# Antibody Fv variants against a transcobalamin-like domain

The target is a transcobalamin-like C-terminal domain-containing protein from Exiguobacterium.

Target sequence: MKKWLFAASIVLLAGCAEAKEEQQTASCDAEVKVSVVDHVKDKTLFDKDVCLNKEDTALDALEDTTLDVVKTGKGEMAYVTAVDGIREKSAGAGSGWVFGVNGKPGEVGAGSYELKKGDRLEWRFEKDAMAYFE

Starting Fv, numbered sequentially along each chain: VH: EVQLVESGGGLVQPGGSLRLSCAASEFNFSRYEKSWVRQAPGKGLEWVSVINKHGRTHYADSVKGRFTISRDSSKNTLYLQMNSLRAEDTAVYYCARGNEEGYSAYWGQGTLVTVSS VL: DIQMTQPPSPLFASVGDRVTITCRASQSIGFWVAWYQQKPGKAPKLLIYKASTLNSGVPSRFSGSGSETEFTLTISSLQPDDFATYYCQQTYIYPETFGQGTKVEIK

This is the structural model for those sequences.
């Protein structure tokens, strides 16, 4: 298990891409392993441990990555339509983004699925998103 | 009760800059989606910008590249830095905070920005 | 950007009237619409979100309906306090654009 703990580090980080990691020494309610994979092209976009706040969801974890995320709607019913420019239906009408936790498909929307310490979250772009739930 | 107070409005010349502030009365201000909405005198509402709890920002096309939304969680304050101001930026600027579902349920009373020679 | 179109203002009405205000989206947006009331010199007040969900503290004479491209705010029996301007807003995708507003005026 890789840990992304930036303990009370005084190390000054230059550049905008590094700024969001400066809060790693604050309260970490849940350390979660997060992977984001394009299964159509067999490409890993993100594979790191993420420190989440209590009650953070599968969607919150995705939005805490460095990846570009496009969604529609709000809150618990928000829906992810693209990650890093990889849009739903771009690999056929049934293609889209899905998520699973600890090897099981998400049974509620990503904005409703609360993560727990030690969870393994996987976001996947699938050619047949409905087949993922089978 | 959530209270939002905007400040920093005023008269500024075209091409000038201004920074608006929105002070919040609650500890958890950083956990909510926050936005700026403006209203030109006698006109309707115009969505300007948003920052979410993850720090992601979005802008209306009319202000993109000139305005910057930011926050200071330690001060429970939302900011709007406005550069290269134009006459059409003249408006009352409201800050708004989303409820738990992200809808703008809490509003300040607004601060007037006038861009005129 | 998604445009939200409201019918021309003003809309004239009398106390007790059933008032409907429509809002049309330039593309399908599901149910992702909010409605606001605004009185002169005041901040907007959220009335309805998710097309039909009444915000806390809003009188039950207000209701919302519609989906996809056509949405309606209804005031079942107009009260003196309801003379105001009403805005729809799409909340489907950023930027979260408003309609131009519909002012309800006394007949």
């Amino acid at each position: 298990m890789k840990k992304w703990l930036f303990a009370a580090s005084i190390v000054l980080l230059a550049g905008c891409a590094e700024a969001k990691e400066e809060q790693q020494t604050a309260s970490c309610d849940a350390e979660v392993k997060v992977s984001v994979v394009d299964h159509v092209k067999d490409k890993t976009l993100f594979d790191k441990d993420v420190c989440l706040n209590k009650e953070d969801t599968a969607l919150d974890a995705l939005e805490d990555t460095t990846l570009d995320v496009v969604k529609t709607g709000k809150g618990e019913m928000a829906y992810v339509t693209a990650v890093d420019g990889i849009r739903e239906k771009s690999a056929g009408a049934g293609s889209g983004w899905v998520f699973g936790v600890n090897g099981k498909p998400g049974e509620v929307g990503a904005g409703s699925y609360e993560l727990k310490k030690g969870d393994r979250l996987e976001w996947r772009f699938e050619k047949d998103a409905m087949a993922y739930f089978e | 009760e959530v209270q939002l107070v905007e400040s920093g409005g005023g008269l500024v010349q075209p091409g000038g800059s201004l920074r608006l502030s929105c002070a919040a009365s609650e500890f958890n201000f950083s956990r909510y989606e926050k936005s700026w909405v403006r209203q030109a005198p006698g006109k309707g509402l115009e969505w300007v910008s948003v920052i979410n709890k993850h720090g992601r920002t979005h802008y209306a096309d009319s202000v993109k590249g000139r305005f910057t939304i930011s926050r200071d969680s330690s001060k429970n304050t939302l900011y709007l830095q406005m550069n290269s101001l134009r006459a059409e930026d003249t408006a009352v600027y409201y800050c708004a905070r989303g409820n738990e579902e992200g809808y703008s349920a809490y509003w300040g009373q607004g601060t007037l920005v006038t861009v005129s020679s | 950007d998604i445009q939200m179109t409201q019918p021309p203002s003003p809309l004239f009405a009398s106390v007790g009237d059933r008032v409907t205000i429509t809002c049309r989206a330039s593309q399908s947006i599901g149910f992702w619409v909010a409605w606001y009331q605004q009185k002169p010199g005041k901040a907007p007040k959220l009335l309805i979100y998710k097309a039909s969900t009444l915000n806390s503290g809003v009188p039950s004479r207000f209701s919302g309906s519609g989906s996809e491209t056509e949405f309606t705010l209804t005031i079942s029996s107009l009260q003196p306090d309801d003379f105001a301007t009403y805005y729809c807003q799409q909340t489907y995708i950023y930027p979260e654009t408003f309609g131009q507003g519909t002012k309800v005026e006394i007949k």

All structures and binding changes described here are computational predictions, not measurements.

## 1. Heavy position 58

The predicted binding call for heavy histidine 58 to asparagine is a gain over the starting design. Neither side chain at this CDR-H2 position makes a steady contact with the target, so the contacts do not explain the improvement. This variant becomes the reference, the design against which the next is compared.

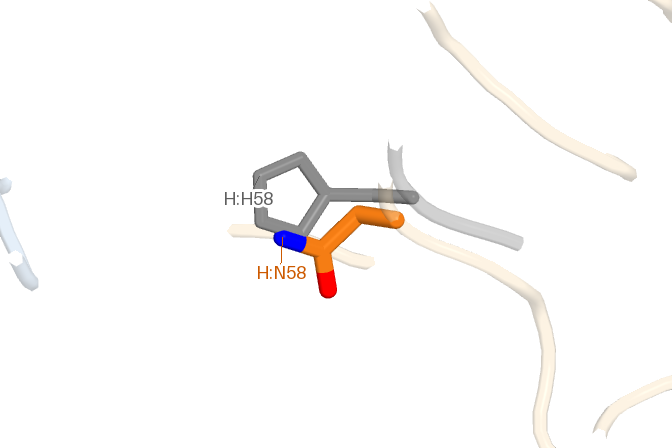
Heavy histidine 58 to asparagine, with the old side chain gray and the new one orange; target residues, blue in the close-ups, are too distant to appear here. In every panel, a dashed line is a polar contact in that particular model; the description keeps to bonds found in a majority of the models.

## 2. Light position 31

Light isoleucine 31, in place of phenylalanine, greatly weakens predicted binding. In CDR-L1, Phe31 rests against target Met77, whereas the isoleucine only grazes it. Elsewhere, heavy Lys53 gains a salt bridge to target Asp56 and heavy His54 settles against target Asp64, evidently without compensating. With these neighbours, the smaller side chain probably covers the methionine too poorly. The reference stands.

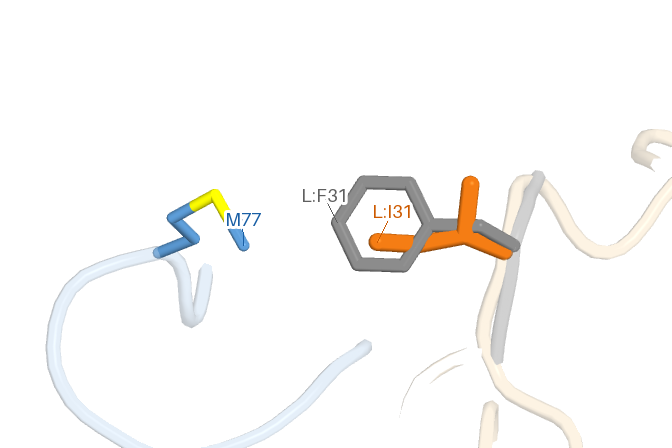
Light phenylalanine 31 to isoleucine beside target Met77, with the old binder laid onto the new pose.

## 3. Heavy position 54 and light positions 31 and 32

With heavy histidine 54 to lysine, light phenylalanine 31 to isoleucine and light tryptophan 32 to phenylalanine, the modelled hold on the target tightens. In CDR-H2, His54 hydrogen-bonds to Asp60 and Asp64 of the target's acidic helix. Lys54 instead forms salt bridges with target Asp56 and Asp64 while lying along Asp60, Glu63 and Asp64, a natural setting for a long, positive side chain.

Light Phe32 keeps the tryptophan's contacts with target Gly73 and Met77 but gives up Lys74. The pose shifts, heavy Arg31 gains a salt bridge to target Glu55, and light Ile31 now sits properly against Met77. The isoleucine's fit thus seems to depend on its surroundings. No single replacement can take the credit, and all three enter the new reference.

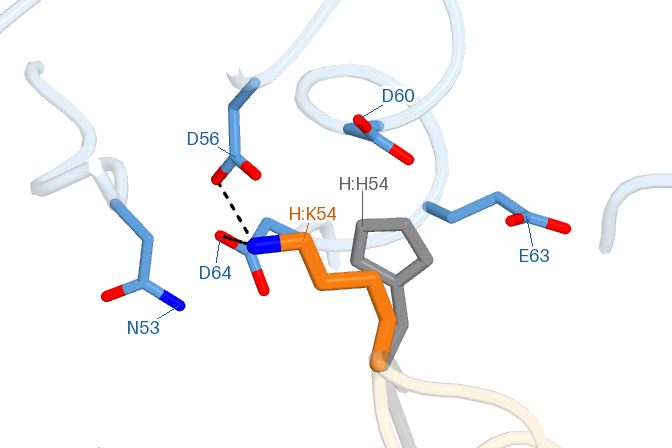
Heavy histidine 54 to lysine among target Asp56, Asp60, Glu63 and Asp64, with the old binder laid onto the new pose.

## 4. Light position 32

For light phenylalanine 32 to leucine, the computed call is a large loss. Phe32 lies against target Gly73 and Met77, and with leucine the complex can no longer be placed reliably. Tryptophan and phenylalanine both offer a flat ring, which probably covers the exposed glycine backbone better than a branched side chain can. The reference keeps Phe32.

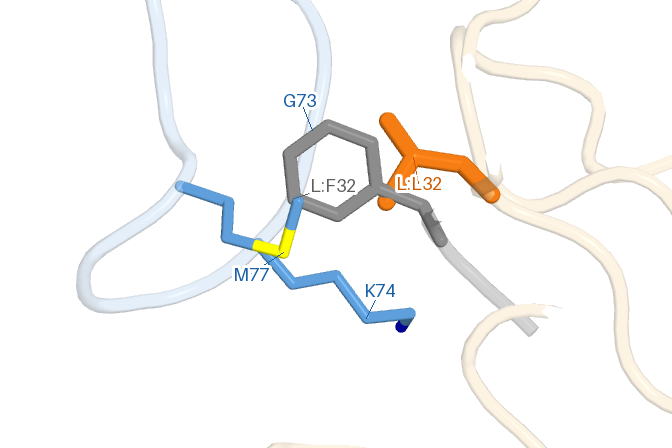
Light phenylalanine 32 to leucine near target Gly73, Lys74 and Met77.

## 5. Heavy positions 30, 53 and 103

Heavy serine 30 to asparagine, lysine 53 to tyrosine and tyrosine 103 to leucine together weaken predicted binding severely. In the reference, Ser30 of CDR-H1 hydrogen-bonds to target Gln24, Lys53 pairs with target Asp56 and Asp60, and Tyr103 of CDR-H3 leans against target Lys74. The variant has no dependable binding geometry. Removing a positive charge from the acidic patch and a ring from beside Lys74 are both plausible causes, but they cannot be separated. None of the replacements is kept.

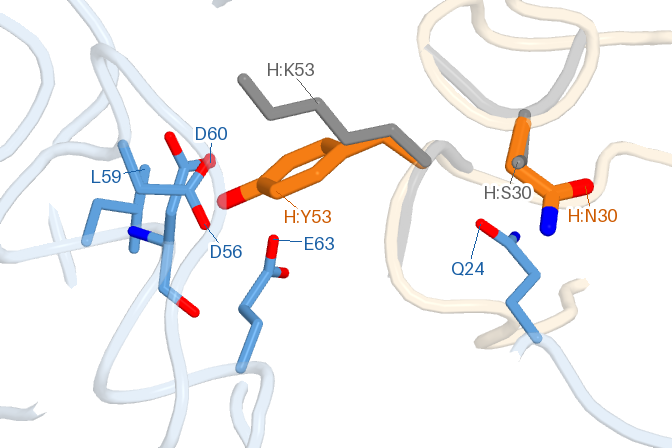
Heavy lysine 53 to tyrosine and serine 30 to asparagine near target Gln24, Asp56 and Asp60, with the variant laid onto the earlier pose.

## 6. Heavy positions 56 and 103 and light position 92

With heavy arginine 56 to phenylalanine, heavy tyrosine 103 to proline and light tyrosine 92 to asparagine, the expected hold loosens sharply. Heavy Arg56, in CDR-H2, hydrogen-bonds to the backbone of target Glu63, Thr65 and Leu67 and also touches Val69. A phenyl ring cannot donate those bonds. The other replacements remove the rings beside target Lys74 and Thr72, and proline also constrains the CDR-H3 backbone. No trustworthy pose emerges to apportion the damage, and the reference stays.

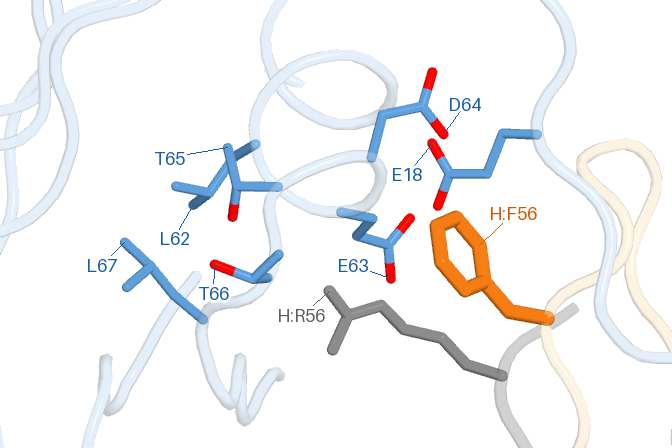
Heavy arginine 56 to phenylalanine near target Glu63, Thr65 and Leu67.

## 7. Heavy positions 54 and 102

The modelled call for heavy lysine 54 to glutamate with heavy glycine 102 to leucine is a steep loss. The first puts a negative charge where Lys54 pairs with target Asp56 and Asp64, so repulsion is likely. The second adds bulk where the backbone of Gly102, in CDR-H3, hydrogen-bonds to target Lys74. Either could explain why the docking becomes uncertain, and neither is carried forward.

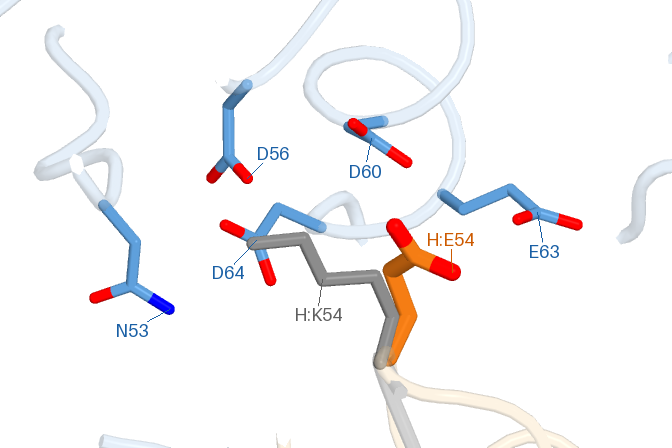
Heavy lysine 54 to glutamate near target Asp56, Asp60 and Asp64, with the variant laid onto the earlier pose.

## 8. Heavy positions 53 and 54 and light position 31

Heavy lysine 53 to aspartate, heavy lysine 54 to glutamate and light isoleucine 31 to leucine jointly weaken computed binding by a wide margin. The lysines face target Asp56, Asp60 and Asp64, so reversing both charges sets acid against acid. That seems a likelier cause than the mild change beside target Met77, although the pose is too uncertain to show it. The reference is retained.

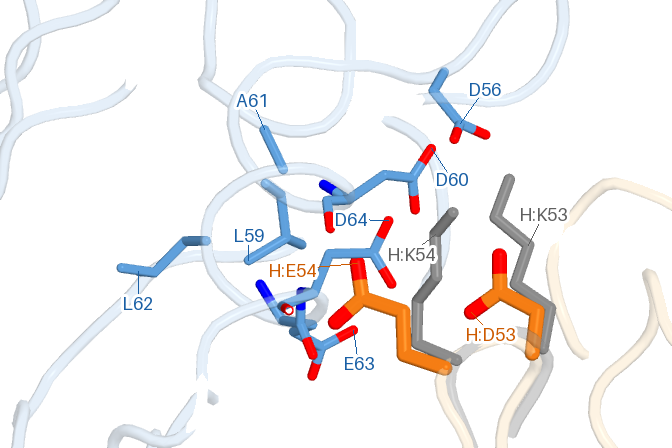
Heavy lysine 53 to aspartate and lysine 54 to glutamate facing target Asp56, Asp60, Glu63 and Asp64, with the variant laid onto the earlier pose.

## 9. Heavy positions 52 and 103

With heavy asparagine 52 to aspartate and heavy tyrosine 103 to phenylalanine, the predicted hold loosens greatly. Asn52, in CDR-H2, hydrogen-bonds to target Glu63. Aspartate lacks the amide donor and makes no steady contact, while Phe103 loses the tyrosine's contact with target Lys74.

The pose shifts. Heavy Lys54 lifts away from target Glu63 and Asp64, and heavy Arg56 loses its bond to the Thr65 backbone while gaining a salt bridge to Asp64. Light Phe32 and Ile93 pick up target Lys74 and Thr72, respectively, but the new contacts apparently do not repay the losses. Both replacements are dropped.

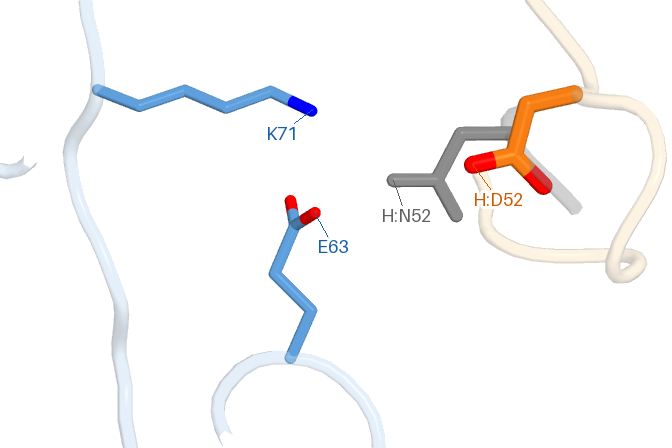
Heavy asparagine 52 to aspartate near target Glu63 and Lys71.

## 10. Light position 96

The expected effect of light glutamate 96 to aspartate is a large loss of binding. Glu96, in CDR-L3, forms a salt bridge with target Lys74, and the variant yields no convincing complex. Aspartate keeps the charge but is one methylene shorter, which suggests that reach matters as much as charge here. Glu96 stays in the reference.

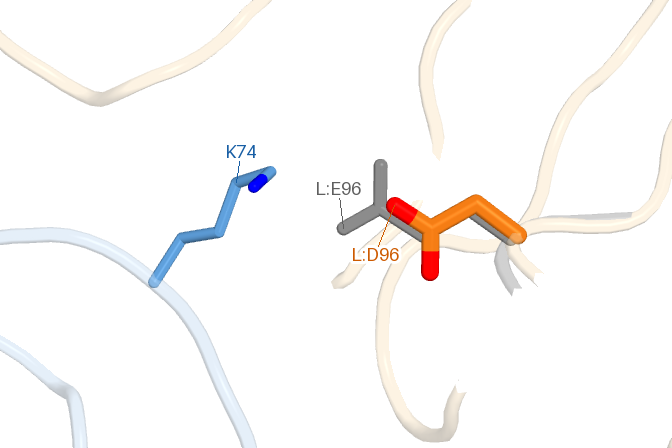
Light glutamate 96 to aspartate beside target Lys74, with the variant laid onto the earlier pose.

## 11. Heavy position 52 and light position 31

Heavy asparagine 52 to tyrosine, paired with light isoleucine 31 to phenylalanine, substantially weakens modelled binding. Tyr52 trades the hydrogen bond to target Glu63 for packing against Glu63 and Lys71, and the pose moves. Light Phe31 still contacts target Met77, as it does in the starting design. Suspicion therefore falls on position 52, where aspartate also loses that bond, although neither replacement there is tested alone. The reference is unchanged.

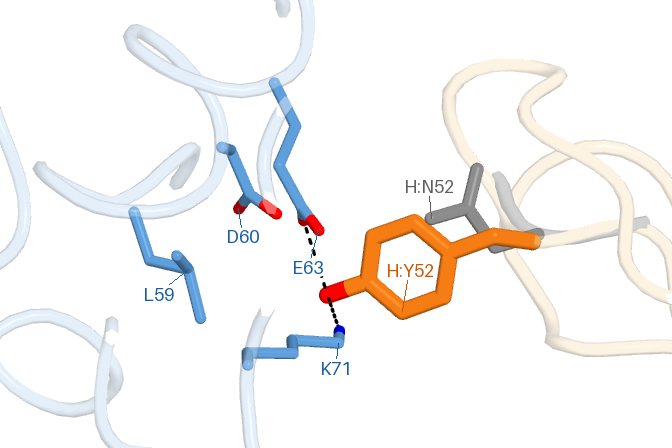
Heavy asparagine 52 to tyrosine near target Asp60, Glu63 and Lys71.

## 12. Light positions 93 and 94

With light isoleucine 93 to glutamate and light tyrosine 94 to leucine, the computed hold tightens. Both sit in CDR-L3, where Ile93 only brushes target Lys71 and Thr72, and Tyr94 only brushes Lys74. Neither new side chain makes a steady contact, so direct interactions do not account for the gain. Longer-range attraction between Glu93 and the target's lysines is possible but unproven. Both replacements pass into the new reference.

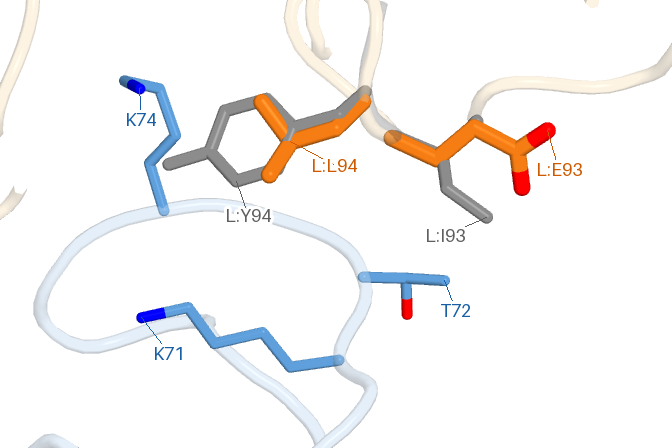
Light isoleucine 93 to glutamate and tyrosine 94 to leucine near target Lys71, Thr72 and Lys74.

## 13. Heavy position 33 and light position 92

The predicted call for heavy glutamate 33 to arginine with light tyrosine 92 to leucine is a major loss. Heavy Glu33, in CDR-H1, forms a salt bridge with target Lys74, which an arginine would probably repel. Light Tyr92, in CDR-L3, rests on target Thr72 and makes a main-chain hydrogen bond with Gly73, and losing its ring may add to the harm. The variant has no well-defined pose, and the reference stands.

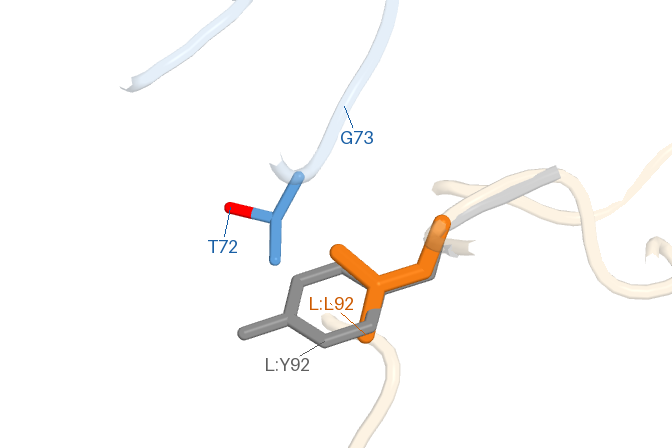
Light tyrosine 92 to leucine near target Thr72 and Gly73, with the variant laid onto the earlier pose.

## 14. Light positions 31 and 92

Light isoleucine 31 to leucine and light tyrosine 92 to phenylalanine leave predicted binding about as it is. Leu31 still meets target Met77, and Phe92 preserves both the Thr72 contact and the main-chain bond to Gly73. The tyrosine hydroxyl therefore appears dispensable, and leucine looks an unlikely culprit in variant 8. Without a gain, neither replacement is adopted.

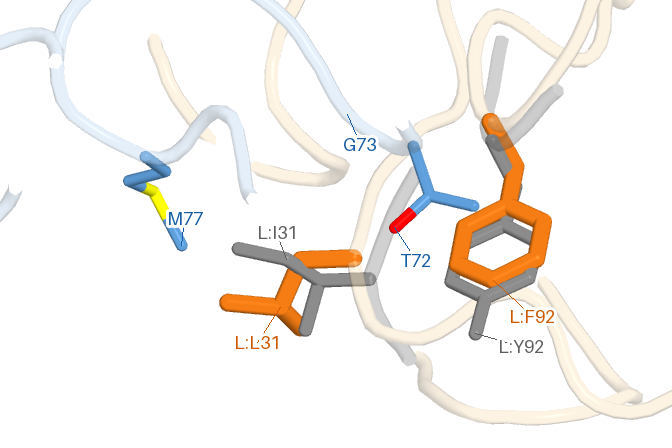
Light tyrosine 92 to phenylalanine and isoleucine 31 to leucine beside target Thr72, Gly73 and Met77.

## The final design

Variant 12 is the best overall, with a confidently modelled interface and far better predicted binding than the start. It carries heavy Lys54 and Asn58 and light Ile31, Phe32, Glu93 and Leu94.

Final sequence: VH: EVQLVESGGGLVQPGGSLRLSCAASEFNFSRYEKSWVRQAPGKGLEWVSVINKKGRTNYADSVKGRFTISRDSSKNTLYLQMNSLRAEDTAVYYCARGNEEGYSAYWGQGTLVTVSS VL: DIQMTQPPSPLFASVGDRVTITCRASQSIGIFVAWYQQKPGKAPKLLIYKASTLNSGVPSRFSGSGSETEFTLTISSLQPDDFATYYCQQTYELPETFGQGTKVEIK

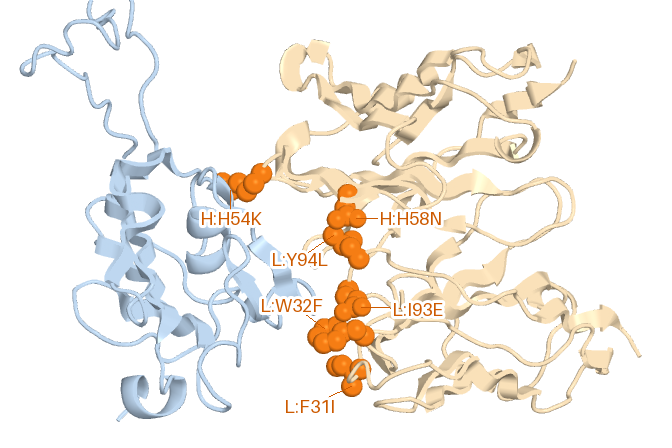
The whole final complex, with the target pale blue, the binder pale orange and the side chains that differ from the start as orange spheres.

## What this target wants

The predictions favor positive charges and hydrogen-bond donors against the target's acidic helix and adjoining loops. Heavy Lys53 and Lys54 serve Asp56, Asp60 and Asp64, heavy Arg31 meets Glu55, heavy Asn52 bonds to Glu63, and heavy Arg56 engages the backbone at the helix end.

Around target Lys74 they favor the opposite charge, from heavy Glu33 and a full-length glutamate at light 96, supported by the heavy Gly102 backbone, heavy Tyr103 and light Thr91. Along target Thr72, Gly73 and Met77 they favor aromatic rings at light 32 and 92, plus a hydrophobic residue at light 31 whose best shape depends on its neighbours.

The clearest predicted things to avoid are leucine at light 32, aspartate at light 96, and isoleucine at light 31 in otherwise starting surroundings. Acids at heavy 52 to 54, a positive charge at heavy 33 and replacements at heavy 56, 102 or 103 also look unfavorable, though that evidence comes only from combined replacements.